# Side-chain swaps in a minibinder against gedE

The starting design is a 78-residue minibinder that rests its third helix, the end of its first helix and the adjoining loop against the glutathione S-transferase-like protein gedE from Aspergillus terreus. All structures here are computer models, and all binding effects are predicted from them rather than measured.

Target sequence: MSKLLPIKVWGQGGPNPPRVAIILEELGLPYEFMPIQLSQVKEPEYLAINPNGRLPAIYDPNTDLTLWESGAIVEYLVERYDTAHDISFPRDTNDAQHARQWLFFQASGQGPYYGQACWFKKYHPEPVPSALERYIKEMNRVSGVVDGYLAKQPVPPGGDGPWLVGNKCSFADLAWVSWQMTLKKIIQTEDGYDVENFPHLKNWLDRMVAREPVKKVLSAVMPPPS

Starting binder: GKDFDFDDIGLKMSEEDFDYLMWLFMENGNATNADEVIEEFVERVHKKNPSISKEDLRKLGKAGIEVIREMAANYFFF

Computed backbone of the complex, before any changes:
Amino acid sequence: MSKLLPIKVWGQGGPNPPRVAIILEELGLPYEFMPIQLSQVKEPEYLAINPNGRLPAIYDPNTDLTLWESGAIVEYLVERYDTAHDISFPRDTNDAQHARQWLFFQASGQGPYYGQACWFKKYHPEPVPSALERYIKEMNRVSGVVDGYLAKQPVPPGGDGPWLVGNKCSFADLAWVSWQMTLKKIIQTEDGYDVENFPHLKNWLDRMVAREPVKKVLSAVMPPPS
Amino acid sequence: GKDFDFDDIGLKMSEEDFDYLMWLFMENGNATNADEVIEEFVERVHKKNPSISKEDLRKLGKAGIEVIREMAANYFFF
């Protein structure tokens, strides 16, 4: 990775941008956060980078690529830079396809529905208990799919795991961290979601959060109160 | 700081006051208690600047929370 120009990253905090920084740190890639305020994401300057007007987005000067959608960014980074497959799998293998399967489930099942639960809990301008209940149920269902799957995975003696794909932590696992951590700031056990009901998910999340690159990113986006 | 202009109500909020409102809402706010957050904002800012009426500060607080909600919709939770 020597002699790489820093990858430019728009978006540092929130539930989705840390997903990108986690992969950058896991791969030891140089990167820098570009200044942007939340009020600016719908301005023409940012819409030229990301027409959806959301975070994150990147510009990779090493390949001259502008890219948005955190899942697409994750796949790009591992495909382009993870030549040793430390957190990914060789192309055209079943493991690579299953990792993509889990990444799409994160992007379509975790993020949007956890987001709706958080929206109706905290940000919607009036209480709508039936909407909150619906999305809390979906949070439990999605967590249950991951927890139940992990419960069935073998762990070799003395081994590290279980993981979603193969016998190692990969981008397929790491993609879930940011939203699982962010939900804790908004969704409480009295709302009907308790990670303790998902012991295999909780163990898996704790193992990922203990990794030094993940700790570094999470500590930067959730600093203690000053 | 930079002021926030709310043209639809003809009022401005300083960056400092918006940051305080954001802190209040992020610490204490949810869908059921926004009015309580707004009243706490009003009381603190009115004490600091009594020349701005509490009625105008309530308008500012409501408008500021809508900005916070829009930011959340575009940044944190979708």

The binder's aromatic tail, Tyr75 to Phe78, lies among target residues including Pro15, Leu38, Arg54, Trp119 and Trp179. Binder residues 25, 26, 29 and 31 form backbone hydrogen bonds to target Lys122, while binder Arg69 reaches target Tyr123 and Pro125.

Each step makes two swaps in the parent sequence, the best binder so far.

## Step 1: N74D/F76L

In helix 3, Asn74 touches target Lys42, and Phe76 touches target Gly14, Pro15 and Leu38. What do an acid and a smaller hydrophobe do here?

Prediction: The ranking is about the same, and the parent stays. The pose shifts, with Asp74 forming salt bridges to target Lys42 and Arg54, and Leu76 settling near target Trp119 and Trp179. Lost contacts with target Lys122 may offset these gains.

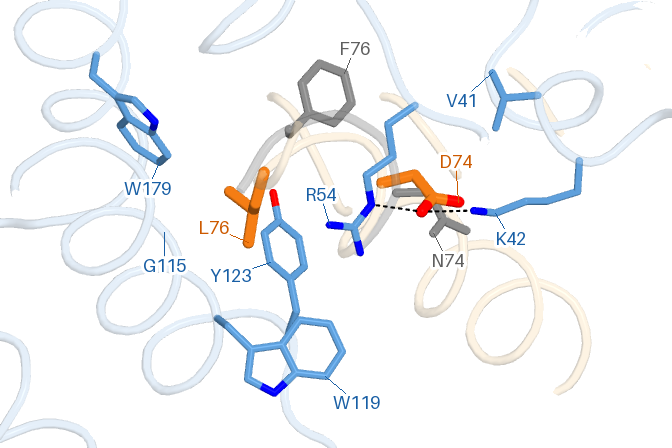
N74D/F76L near target Lys42, Arg54, Trp119 and Trp179, with old side chains gray, new ones orange and target residues blue. Here and below, any dashes link polar atoms that lie close in one sampled model; the discussion ignores those that don't recur across predictions.

## Step 2: A73E/N74W

Ala73 contacts target Trp119 and Arg54, and Asn74 meets target Lys42. How do larger side chains fare?

Prediction: The pair is harmless but is not kept. Glu73 still meets target Trp119, and Trp74 spreads over target Leu38, Ser39, Val41 and Lys42. Binder Phe77 loses some packing, perhaps cancelling any benefit.

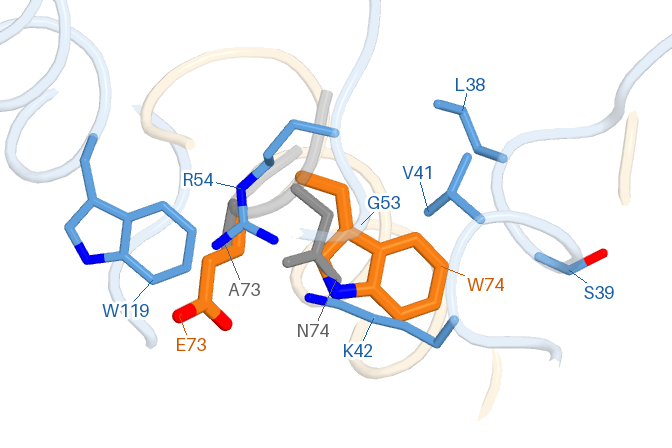
A73E/N74W with target Leu38, Val41, Lys42 and Trp119.

## Step 3: A31P/F78G

Loop residue Ala31 makes backbone hydrogen bonds with target Lys121 and Lys122. Terminal Phe78 lies against target Arg54, Gln116 and Trp119. What follows from stiffening the loop and removing the last ring?

Prediction: Computed binding is much stronger, and this becomes the parent. Pro31 trades the hydrogen bonds for packing against target Lys121, Lys122, His124, Glu126 and Pro127. Gly78 only grazes the surface, and binder Asn74 gains a hydrogen bond to target Arg54. Proline may steady the loop, or glycine may relieve crowding, but their effects cannot be separated.

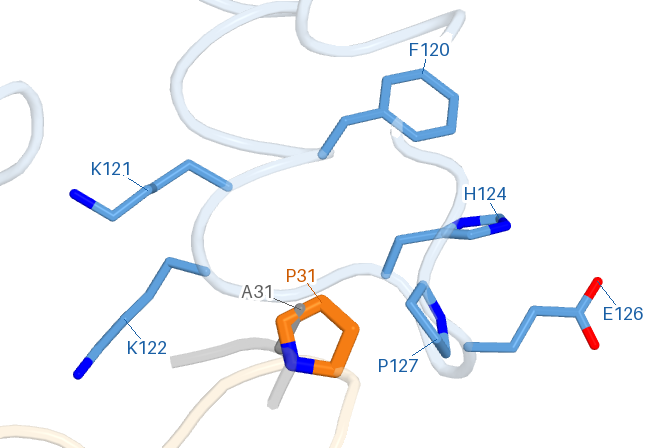
A31P beside target Lys121, Lys122, His124, Glu126 and Pro127.

## Step 4: N28Y/P31A

Asn28, in helix 1, has no lasting target contact, while Pro31 sits against the target's Lys121 to Pro127 stretch. What happens with tyrosine at 28 and alanine back at 31?

Prediction: The design ranks far lower and is dropped. Ala31 regains its backbone bonds, Tyr28 finds no steady partner, and binder Met26 loses its bond to target Lys122. These modest changes do not explain so large a fall.

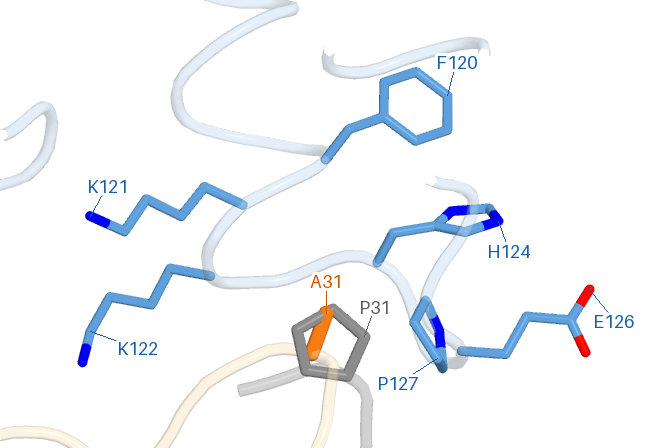
P31A beside target Lys121, Lys122, His124 and Pro127.

## Step 5: M26E/I68M

Met26, in helix 1, rests on target Lys122 and bonds to it through the backbone. Ile68, in helix 3, brushes target Tyr123. How do glutamate and methionine compare?

Prediction: The calculation strongly disfavors them, so the parent stands. Glu26 keeps only the backbone bond, Met68 has no steady contact, and binder Phe25 and Gly29 lose their bonds to target Lys122. That loosened hold is a plausible cause, though neither swap can be blamed alone.

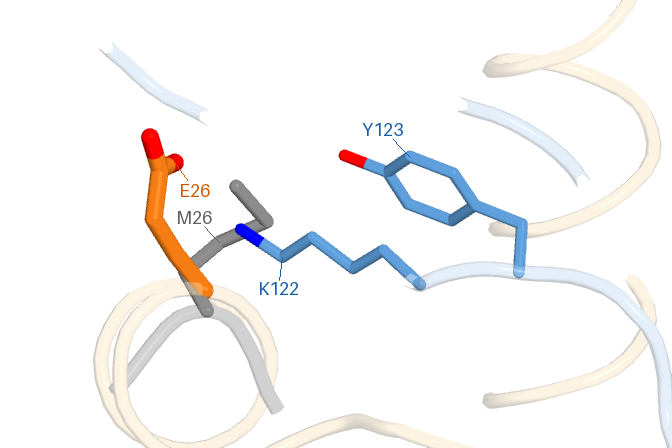
M26E next to target Lys122 and Tyr123.

## Step 6: R44H/Y75E

Arg44, in helix 2, makes no regular target contact. Tyr75 lies on target Gly14, Pro15 and Leu38. What is the effect of histidine and glutamate?

Prediction: The design ranks higher, and both swaps carry forward. Glu75 keeps those neighbors and adds a backbone hydrogen bond to target Asn16, while binder Ile68 and Met71 gain packing. Helix 3 may seat better without the ring, although His44 could contribute indirectly.

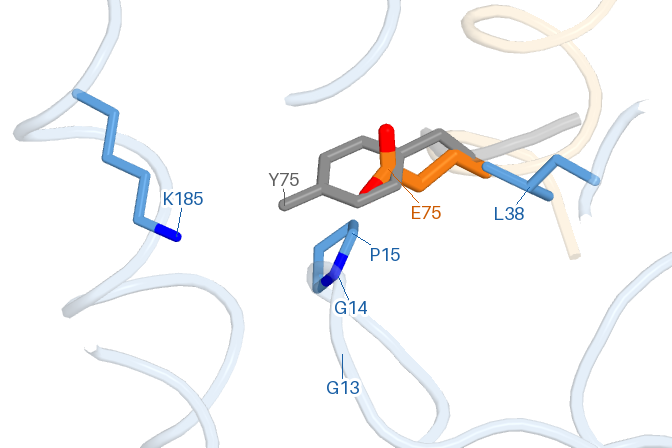
Y75E near target Gly14, Pro15, Leu38 and Lys185.

## Step 7: D3Y/N74D

Asp3, near the binder's N-terminus, has no steady partner. Asn74 touches target Val41 and hydrogen-bonds to target Arg54. Does removing one acid and adding another matter?

Prediction: Modelled binding hardly changes, and neither swap is kept. Asp74 pairs with target Lys42 and Arg54, but binder Met71 and Phe77 each lose a contact. The cost of stripping water from the charges may absorb some of their attraction.

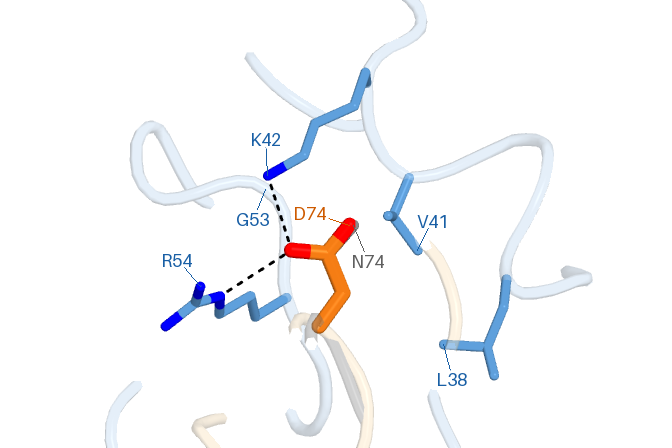
N74D among target Val41, Lys42 and Arg54.

## Step 8: F25Y/F76L

Phe25, in helix 1, leans on target Lys122 and Tyr123. Phe76 now occupies a pocket lined by target Pro15, Cys118, Tyr123, Trp179 and Ile186. What if one gains a hydroxyl and the other loses its ring?

Prediction: The result is roughly level with the parent, which stays. Tyr25 adds a hydrogen bond to the backbone of target Lys122, while binder Glu75 loses its bond to target Asn16. Leu76 stays in the pocket, suggesting that a ring is not required.

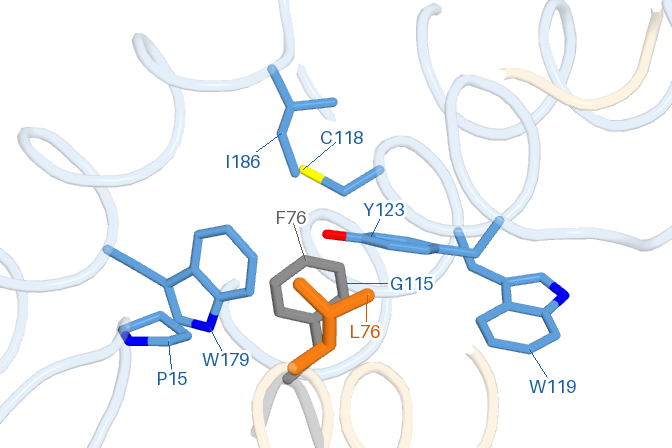
F76L among target Cys118, Trp119, Tyr123 and Trp179.

## Step 9: P31A/F76L

Pro31 covers the target loop around His124, and Phe76 sits by target Trp179. What comes of trimming both?

Prediction: The swaps are harmless, and the parent is unchanged. Ala31 bonds to the backbone of target Lys121 and Lys122, possibly compensating for proline's packing, and Leu76 again fits the pocket. This hints that F78G matters more in step 3, and N28Y in step 4, without isolating either.

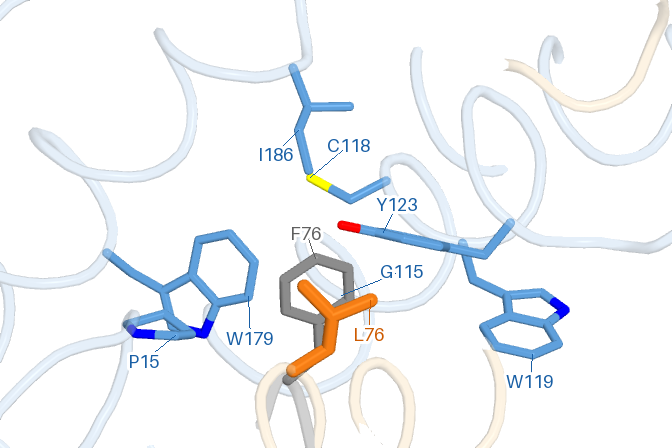
F76L with target Trp119, Tyr123, Trp179 and Ile186.

## Step 10: E70K/A73Y

In helix 3, Glu70 lightly touches target Lys42, and Ala73 meets target Trp119. How do a charge reversal and a large ring fare?

Prediction: Computed binding is weaker, and the pair is discarded. Lys70 has no lasting contact. Tyr73 stays on target Trp119, but binder Arg69 loses its contact there. Repulsion from target Lys42 or crowding by the rigid ring could be responsible.

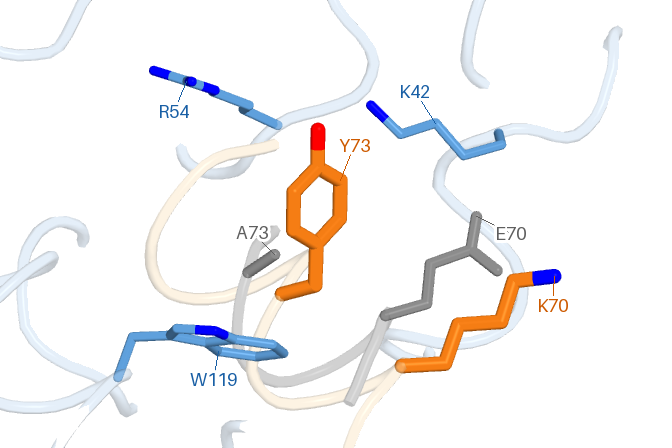
E70K/A73Y near target Lys42, Arg54 and Trp119.

## Step 11: T32L/R69E

Loop residue Thr32 touches target Pro127. Arg69 lies along target Trp119, Tyr123 and Pro125, hydrogen-bonding to the tyrosine's backbone. What do leucine and glutamate do in their place?

Prediction: The design ranks far lower and is set aside. The model finds no reliable placement, so new contacts cannot be read. Glutamate cannot donate arginine's hydrogen bond, which may matter, but Leu32 could share the blame.

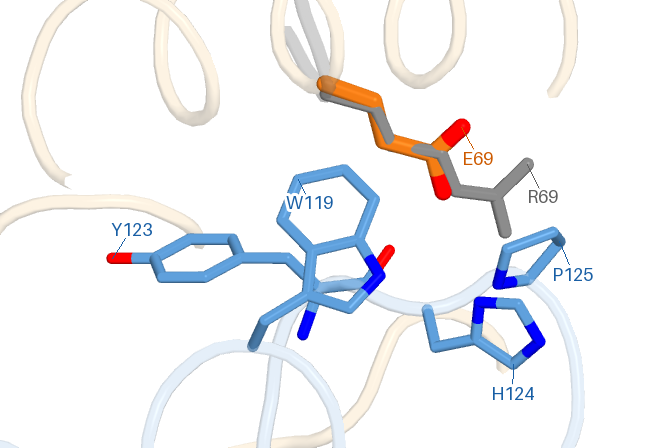
R69E with target Trp119, Tyr123, His124 and Pro125.

## Step 12: R69F/F76N

Arg69 bonds to the backbone of target Tyr123, and Phe76 fills the pocket by target Trp179. What if position 69 turns aromatic and 76 polar?

Prediction: The combination is very harmful and is not retained. Phe69 touches only target Tyr123, and Asn76 gives up the pocket for a hydrogen bond to target Arg54. Binder Pro31 also loses packing. Arginine's reach and hydrogen bond may help hold this whole region in place.

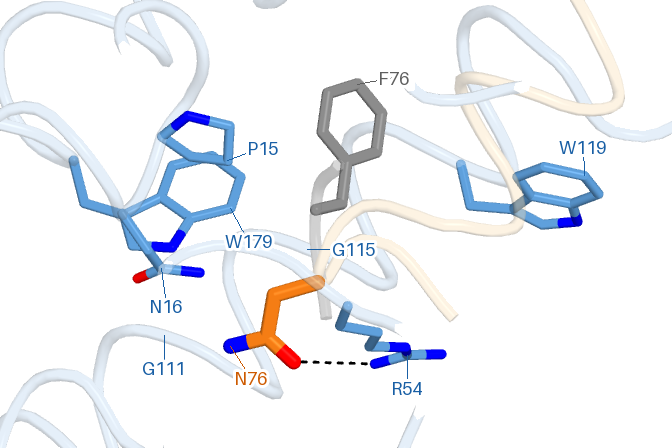
F76N near target Asn16, Arg54, Trp119 and Trp179.

## Step 13: A73M/F76N

Ala73 rests on target Trp119, and Phe76 is in its hydrophobic pocket. How does asparagine at 76 fare alongside methionine at 73?

Prediction: The calculation shows no clear preference, so the parent remains. Met73 keeps the tryptophan contact and adds a backbone bond to target Arg54. Asn76 hydrogen-bonds to target Arg54 and Leu55, perhaps making up for lost packing. This points toward R69F as the larger problem in step 12.

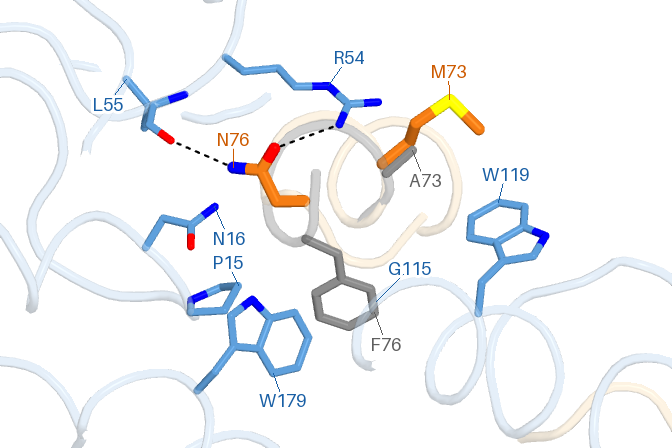
A73M/F76N with target Asn16, Arg54, Leu55 and Trp119.

## Step 14: G29Q/R69L

The backbone of loop residue Gly29 bonds to target Lys122, and Arg69 spans target Trp119, Tyr123 and Pro125. What changes with glutamine and leucine?

Prediction: Modelled binding is far weaker, and the parent stands. Leu69 keeps arginine's packing partners but lacks its hydrogen bond. Gln29 only skims target Lys122, and binder Phe25 and Pro31 lose packing there. The missing bond, a reshaped loop or both may account for the fall.

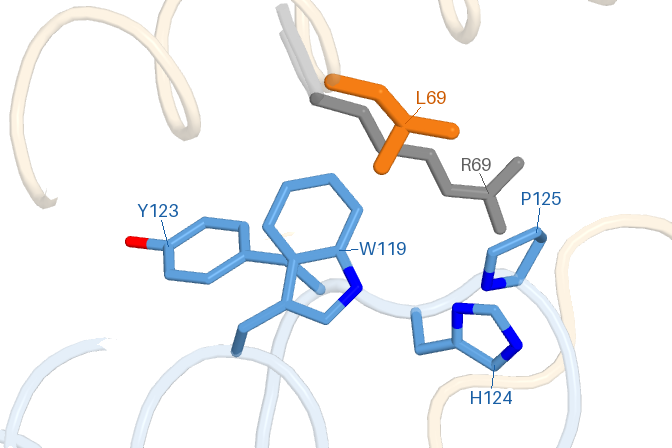
R69L against target Trp119, Tyr123 and Pro125.

## Step 15: P31V/A73F

Pro31 nestles between target Lys121 and Pro127, and Ala73 faces target Trp119. What does more hydrophobic bulk bring?

Prediction: The design ranks lower and is not kept. Val31 retains most of proline's contacts but misses target Lys121. Phe73 stays on target Trp119 as neighboring contacts rearrange. Together with step 10, this suggests that a ring fits position 73 less easily than flexible methionine or glutamate, though valine may also cost something.

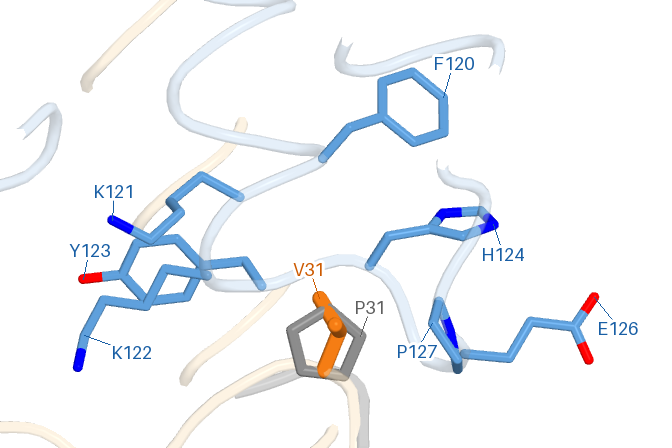
P31V beside target Lys121, Lys122, His124, Glu126 and Pro127.

## Step 16: M26P/G78N

Met26 bonds to target Lys122 and touches target Tyr123. Gly78 sits loosely near target Asn16, Arg54 and Glu69. How are proline and asparagine received?

Prediction: The pair is strongly disfavored and dropped. Asn78 hydrogen-bonds to target Glu69 and Ser70, but Pro26 has no steady contact, and binder Phe25 lets go of target Lys122 and Tyr123. Proline lacks a backbone NH and may distort helix 1.

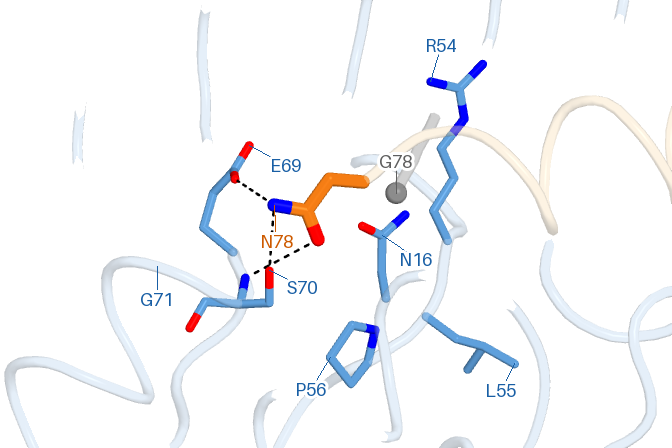
G78N near target Asn16, Glu69 and Ser70.

## Step 17: M26E/N74D

Met26 adjoins target Lys122 and Tyr123, while Asn74 contacts target Val41 and Arg54. What happens when both become acids?

Prediction: Computed binding is stronger, giving a new parent. Glu26 keeps the backbone bond to target Lys122 and adds a hydrogen bond to target Tyr123. Asp74 forms salt bridges with target Lys42 and Arg54. Both acids plausibly suit their basic surroundings, but context matters: earlier pairs with N74D are neutral, and M26E/I68M ranks far below an earlier parent.

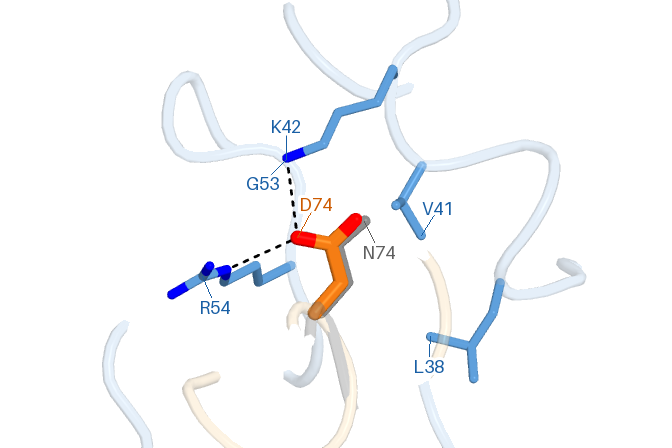
N74D beside target Val41, Lys42 and Arg54.

## Step 18: E75V/G78K

Glu75 lies on target Gly14, Pro15 and Leu38, with a backbone bond to target Asn16. Gly78 makes only glancing contact near target Arg54. What do valine and lysine offer?

Prediction: The swaps are harmful, and the parent stays. Lys78 gains packing and a salt bridge to target Glu69, but Val75 loses target Gly14 and Asn16, and binder Arg69 slips off target Trp119. Branched valine may suit the helix poorly, or lysine may displace its end.

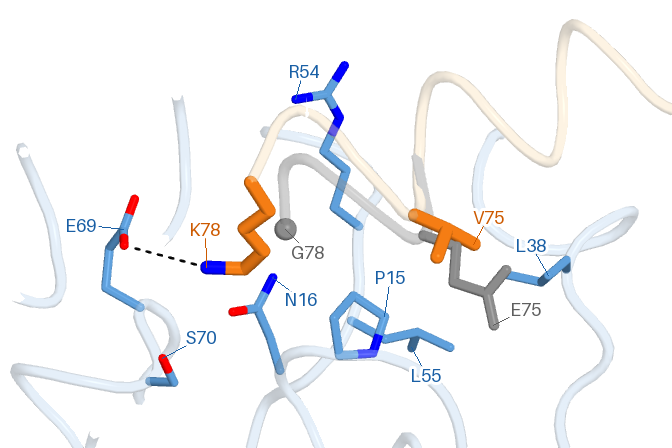
E75V/G78K among target Pro15, Asn16, Leu38, Arg54 and Glu69.

## The final design and what gedE wants

The best design comes from step 17. It carries M26E/A31P/R44H/N74D/Y75E/F78G, ranks far higher than the start and has a confidently predicted interface.

Final binder: GKDFDFDDIGLKMSEEDFDYLMWLFEENGNPTNADEVIEEFVEHVHKKNPSISKEDLRKLGKAGIEVIREMAADEFFG

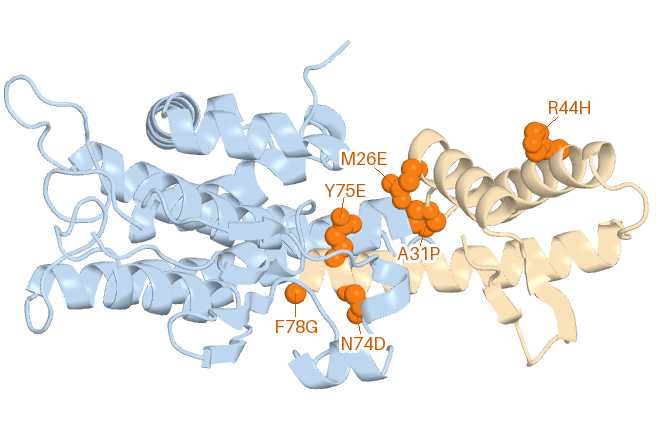
The final complex, with the target pale blue, the binder pale orange and side chains that differ from the start as orange spheres.

Because the swaps come in pairs, preferences at single positions are inferences. Around target Lys122 and Tyr123, the predictions favor intact backbone bonds from binder positions 25, 26 and 29. That goes with an aromatic at 25, glycine at 29 and proline or alanine at 31. Glutamate at 26 is favored together with Asp74.

On helix 3, the predictions favor keeping Arg69, which both packs and donates a hydrogen bond; every design replacing it ranks far lower. They also favor a small or flexible residue at 73, glutamate at 75 and glycine at 78, with Asp74 facing target Lys42 and Arg54. Phe76 fills the pocket by target Trp179, beside the contacts of binder Phe77, but leucine is tolerated at 76, as is asparagine alongside Met73.

The calculations disfavor designs with proline at 26, tyrosine at 28, glutamine at 29, methionine at 68, a ring at 73, or asparagine or lysine at 78. Added contacts tend to bring no predicted gain when the binder's hold on target Trp119, Lys122 and Tyr123 loosens.